# Changes to a nanobody against the protease Prp

The target was the ribosomal processing cysteine protease Prp from Oscillospiraceae.

Target sequence: MITAEFFLQGERFSGVSVRGHAGYAAYGHDVVCASVTSAVELVANGITEILKIPASVGAFENEVRIDLPDDLPVEAEQFLKALRLHLELLKQDYPENLRLTDTEV

Starting nanobody, numbered sequentially rather than by an antibody scheme: EVQLVESGGGLVQPGRSLTLSCAASGFTIDDAWMGWYRQAPGKQRELVAAIIDDKTSYADSVKGRFTISRDNAKNSIYLQMNSLRPEDTALYYCARRDVSLGFFYPVWGQGTQVTVSS

Folding the sequences together gives this model.
């Protein structure tokens, strides 16, 4: 079970946390884990390397996390909206492997 | 080989200041994402500050007290830490996000210890 938790301030996305089998040790053995990890990496690269926005991007033992700067740049938020839609569609194909939650912060 | 070497840590009293330095070798820091992380005993490593181009971001706990900067001519980044508090005690790591290594593999330095106590 992979859990993706999206953080919101009102209607604005401020970050995402992905936990579960998203760690590097599980990479390559689980299609859902690989798909989620690749999508998160695409979003992180879009924000930091294309938009040049200094978002917090980290991978820890059991968590991959992206947090936007406090001013919530609109262009970076669009990447998080795209990720949210992407994971919702992935969940439709793998409802037992992926859980999505939204949390007001 | 890619290396990041932190320096400037030490023992200081609360309210004082320190400047940490991170010298990079084996690559040019240019416009890359660079960051400072810290890890207190028994806690997870956390991002303190990040810089890409001329844009910066900070953890809420250090905003207004810490400033990250970059000097491309010296191939280095810095963390100016003002108004230090005991809760800032940690091992501080310089990090680069190296997208060429694939997933979320930051390149880490060895760390420099900052201890804030009265």
């Amino acid at each position: 079970m992979i859990t993706a938790e999206f953080f919101l301030q009102g209607e604005r996305f401020s970050g995402v946390s992905v936990r579960g089998h998203a760690g590097y040790a599980a990479y390559g053995h689980d299609v859902v884990c690989a798909s989620v990890t690749s999508a998160v990496e695409l979003v992180a690269n879009g924000i930091t390397e294309i938009l040049k926005i200094p978002a917090s991007v980290g991978a820890f033992e059991n968590e991959v996390r992206i947090d936007l700067p406090d001013d919530l740049p609109v262009e970076a938020e669009q990447f998080l909206k795209a990720l949210r839609l992407h994971l919702e569609l992935l969940k439709q194909d793998y409802p037992e492997n992926l859980r999505l939650t939204d949390t007001e912060v | 080989e890619v290396q990041l070497v932190e320096s400037g840590g030490g023992l200081v009293q609360p309210g004082r200041s320190l400047t940490l330095s991170c010298a990079a070798s084996g690559f040019t820091i240019d416009d890359a994402w660079m960051g400072w992380y810290r890890q207190a005993p028994g806690k997870q490593r956390e991002l303190v500050a990040a810089i890409i181009d001329d844009k910066t971001s900070y953890a809420d706990s250090v905003k207004g007290r810490f400033t990250i900067s970059r000097d491309n001519a010296k191939n280095s980044i810095y963390l100016q830490m003002n108004s230090l508090r005991p809760e800032d005690t940690a091992l501080y790591y310089c990090a680069r996000r190296d997208v060429s290594l694939g997933f979320f593999y930051p390149v880490w330095g060895q760390g420099t210890q900052v201890t804030v106590s009265s």

All structures and binding outcomes here were computed, not measured.

## Trial 1

The binder changed from K to R at position 55 in CDR2 and P to Q at position 106 in CDR3. K55 had rested against target P54, while P106 had no steady partner. With both changes, the predicted hold tightened, and this design became the incumbent.

R55 hydrogen-bonded to the target backbone at L51 and K52, and Q106 did so at V57 and A59. Binder R45 and W108 also reached target F60. The backbone bonds probably helped, though neither change was tested alone.

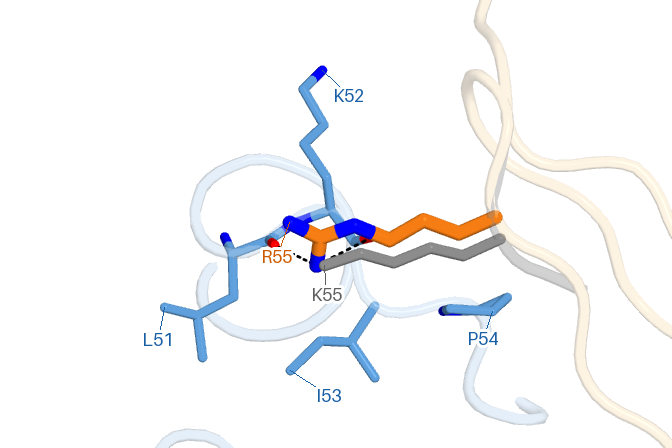
K to R at position 55 near target L51 to P54, with the old side chain gray, the new one orange and target residues blue. Here and below, any dashes link polar atoms that lie close in one sampled model; the discussion ignores those that don't recur across predictions.

## Trial 2

CDR2 changed from I to E at position 52 and S to W at position 57. I52 had touched target T48, K52, I53 and P54, while S57 had bonded to the P54 backbone and touched P69. The pair seemed to diminish predicted affinity.

No reliable pose emerged. Burying a charge or crowding a small polar site could have been responsible.

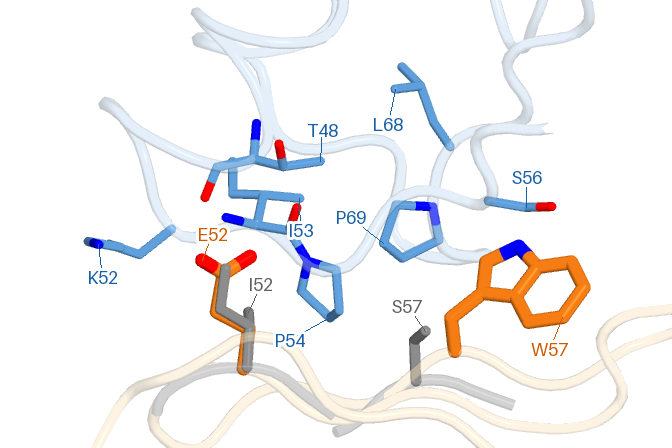
I to E at position 52 and S to W at position 57, near target K52, P54 and P69.

## Trial 3

The changes were R to W at position 55 and F to E at position 104. R55 had bonded to the target backbone, and F104 in CDR3 had lain against target V40, E41, A59 and V64. In short, the prediction was far worse.

The binder could not be placed confidently. A carboxylate facing valines and another glutamate was plausibly costly, but the loss of R55 may also have mattered.

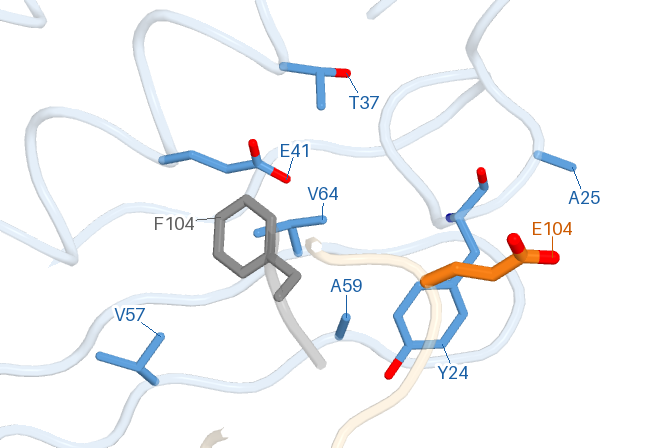
F to E at position 104, laid onto the earlier pose near target E41, A59 and V64.

## Trial 4

R to E at position 55 reversed the charge of a residue contacting target L51, K52 and P54. This binder underperformed the incumbent in predicted binding.

E55 kept only P54, and binder R45 and R97 lost contact with target F60 and A44, respectively. Glutamate's inability to donate hydrogen bonds to backbone carbonyls was a likely cause.

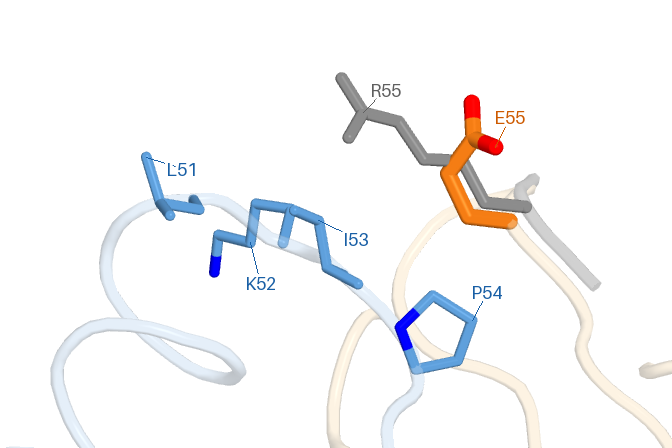
R to E at position 55, beside target L51, K52 and P54.

## Trial 5

D to E at position 53 lengthened a CDR2 side chain that leaned on target K52. With it included, predicted binding tracked the incumbent closely, and the change was not kept.

E53 still touched K52. Binder F103 gained target T37, while R55, Q106 and W108 shed contacts, perhaps offsetting that gain.

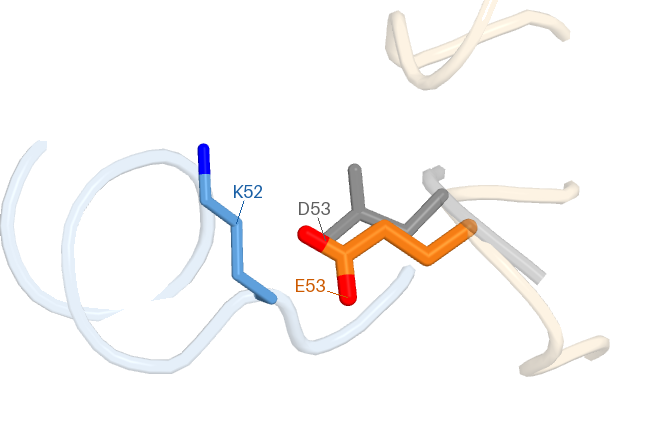
D to E at position 53, beside target K52.

## Trial 6

CDR3 changed from V to P at position 99 and F to W at position 103. The old residues had touched target E49 and E41, respectively. Next to the incumbent, this variant was predicted to bind better, and it took over.

P99 met target N45 and E49, and W103 covered T37, S38 and E41, although binder Q106 lost its bond to A59. Broader coverage of the target helix or a stiffer loop may have explained the joint gain.

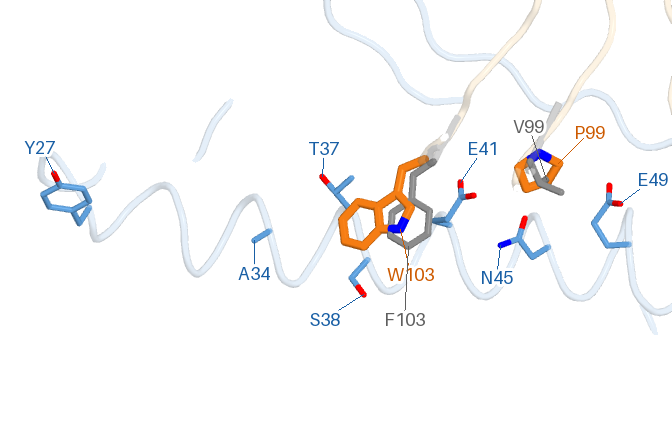
V to P at position 99 and F to W at position 103, along target T37, S38, E41, N45 and E49.

## Trial 7

Q to R at position 106 replaced an amide bonded to the backbone of target V57. With arginine present, the modelled hold loosened.

R106 made the same bond, so the contacts did not explain the loss. Its bulk or charge may have suited the site poorly.

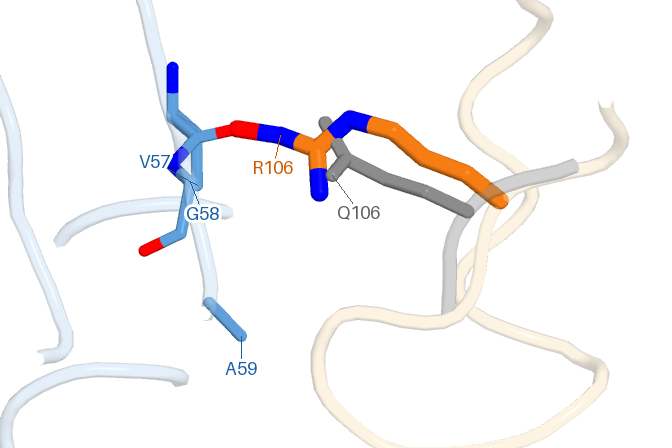
Q to R at position 106, beside target V57, G58 and A59.

## Trial 8

R to W at position 97 altered a CDR3 residue that had hydrogen-bonded to target N45 and T48 and touched A44 and V57. It seemed to leave predicted affinity intact, and the incumbent stayed.

W97 lost the N45 bond but kept the T48 bond and lay against A44, T48 and V57. Binder Q106 regained its bond to target A59. That bond and the ring's packing may have compensated.

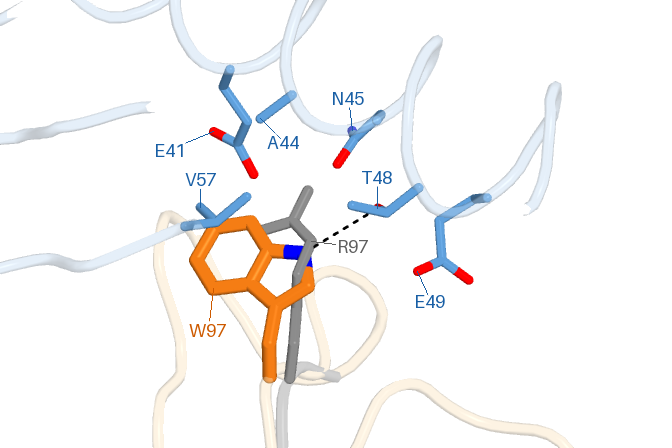
R to W at position 97, among target A44, N45, T48 and V57.

## Trial 9

The changes were W to F at position 33 in CDR1 and I to L at position 52. W33 had touched target T48 and bonded to the A55 backbone, while I52 had met target K52, I53 and P54. In a word, the prediction was worse.

F33 touched T48, P54 and A55 without a hydrogen bond, and L52 lost I53. Either loss could have contributed.

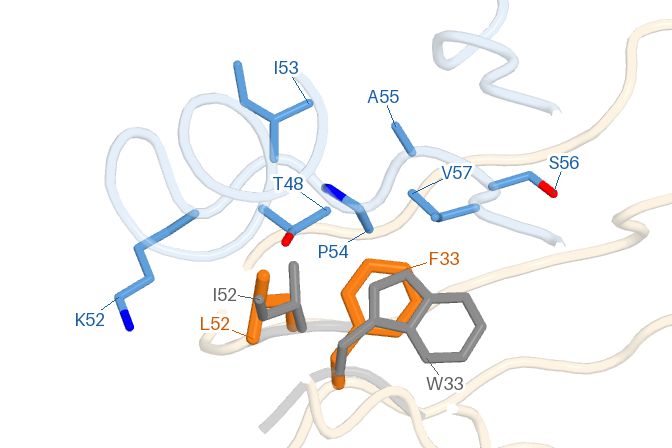
W to F at position 33 and I to L at position 52, near target T48, I53, P54 and A55.

## Trial 10

This trial combined R to Y at position 55 with P to M at position 99. In the incumbent, R55 had touched target P54, and P99 had touched N45 and E49. The resulting binder fell far short of the incumbent in predicted binding.

Without a dependable pose, the cause remained unclear. Losing arginine's reach or proline's rigidity were both possibilities.

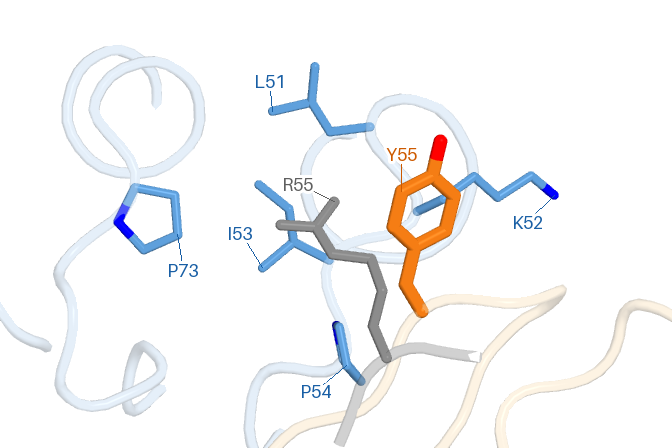
R to Y at position 55, near target L51, K52 and P54.

## Trial 11

T to I at position 56 altered a CDR2 residue that only grazed target P54. With isoleucine included, the binder was expected to outbind the incumbent, and it was carried forward.

I56 also only brushed P54, leaving the gain unexplained by contacts. An effect on the binder's own loop was possible.

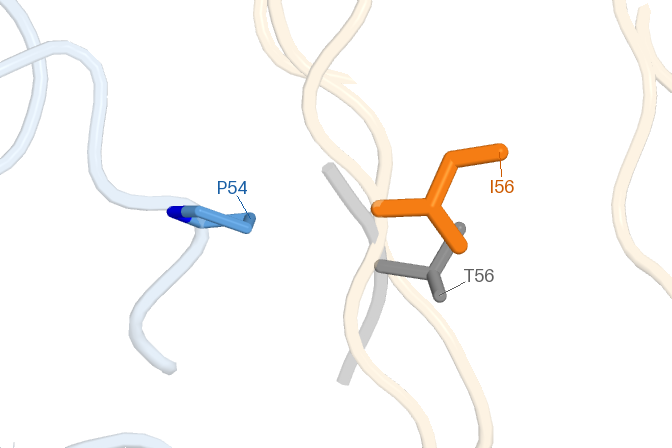
T to I at position 56, near target P54.

## Trial 12

The change was R to K at position 97. Arginine had formed a salt bridge with target E41, bonded to N45 and T48, and touched V57. Compared with the incumbent, the variant was predicted to bind worse.

K97 kept only N45 and V57, and binder P99 and F104 lost some packing. Since tryptophan had been tolerated, engaging T48 probably mattered more than positive charge.

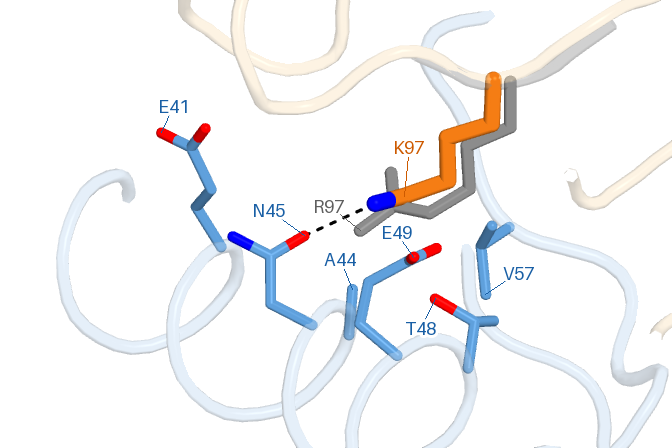
R to K at position 97, among target E41, N45, T48 and V57.

## Trial 13

F to L at position 104 removed a ring lying against target V40, E41, V57 and V64, from a residue whose backbone bonded to E41. With leucine present, the predicted grip held steady, and F104 was retained.

L104 touched only V64, and binder R97 lost its salt bridge to E41. The contacts did not explain this tolerance, though a smaller hydrophobic group may have sufficed.

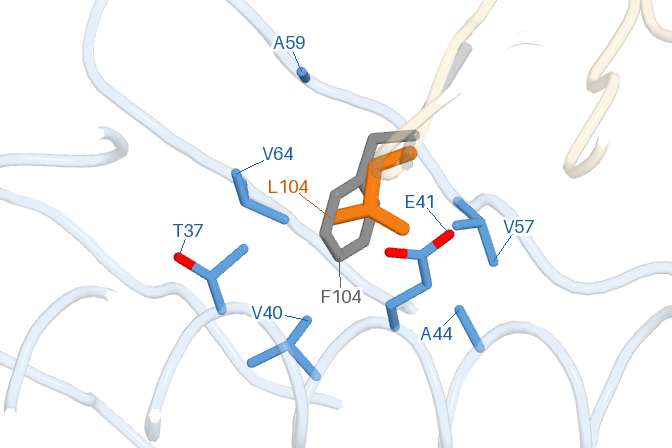
F to L at position 104, among target V40, E41, V57 and V64.

## Trial 14

Q to N at position 106 shortened the amide side chain bonded to the backbone of target V57. This appeared to enhance predicted affinity, giving a new incumbent.

N106 kept the bond, while binder F104 shifted from target V57 to G58. A shorter side chain may have made the same bond at less cost in flexibility.

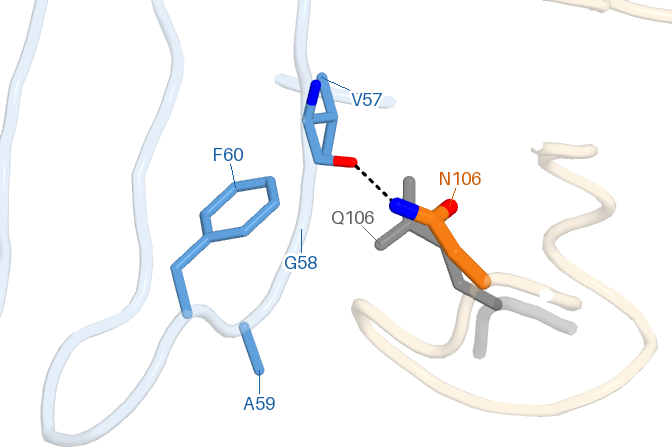
Q to N at position 106, along target V57 to F60.

## Trial 15

The changes were D to L at position 53 and N to D at position 106. D53 had touched target K52, and N106 had bonded to the V57 backbone. The computed verdict, in a word, was worse.

L53 still met K52, but D106 hardly reached V57. Binder Y37 and A50 lost contacts, while D31 gained bonds to target K52 and W33 gained P54. Losing the amide donor was a plausible cause, though it was not isolated.

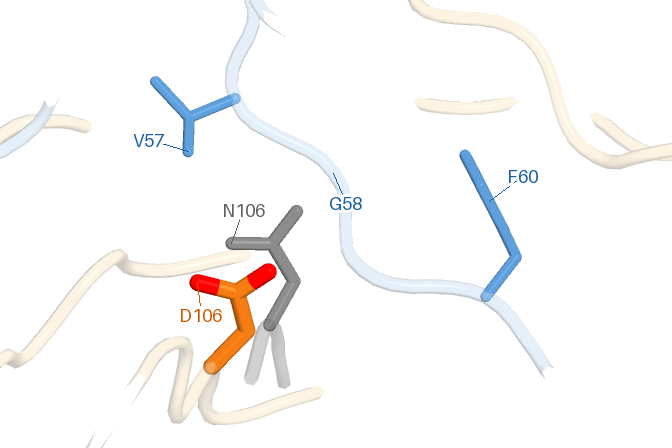
N to D at position 106, beside target V57, G58 and F60.

## Trial 16

D to E at position 53 was tried on the newer incumbent, where D53 still touched target K52. This binder matched the incumbent in predicted binding and was not adopted.

E53 added a salt bridge with K52, whose value may have been offset by competition from water.

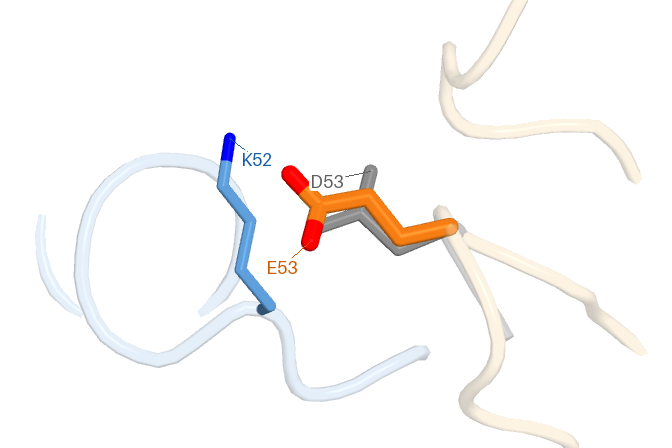
D to E at position 53, next to target K52.

## Trial 17

W to F at position 33 was made alone. W33 had touched target T48 and A55 and bonded to the A55 backbone. Next to the incumbent, the variant was modelled to bind worse.

F33 lay against T48, P54 and A55 without that bond, and binder Y37, A50 and D53 lost packing. As in trial 9, the missing indole NH was a likely factor.

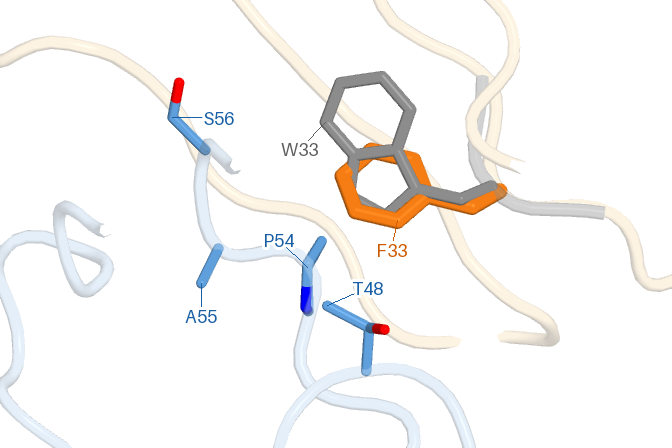
W to F at position 33, near target T48, P54 and A55.

## The best design and what the predictions favored

The best design came from trial 14 and carried R55, I56, P99, W103 and N106. It was predicted to bind far better than the start, with moderate confidence in its interface.

Final sequence: EVQLVESGGGLVQPGRSLTLSCAASGFTIDDAWMGWYRQAPGKQRELVAAIIDDRISYADSVKGRFTISRDNAKNSIYLQMNSLRPEDTALYYCARRDPSLGWFYNVWGQGTQVTVSS

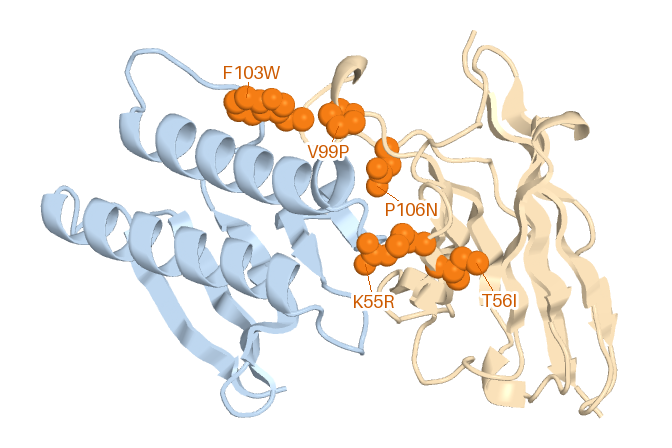
The final complex, with the target pale blue, the binder pale orange and side chains that differ from the start as orange spheres.

The predictions favored hydrogen-bond donors facing the target's backbone: tryptophan at binder position 33 for target A55, arginine at 55 for L51, and a short neutral amide at 106 for V57. Around target P54, they favored isoleucine at binder positions 52 and 56 and serine at 57, although only 56 was tested alone.

Along the target helix, they favored binder P99 and W103 as a pair, arginine or tryptophan at 97 to engage target T48, and a hydrophobic residue at 104. Position 53 accepted either acid. They disfavored binder F33, E55, K97 and R106 individually, as well as combinations that put an acid at 52, 104 or 106 or an aromatic ring at 55.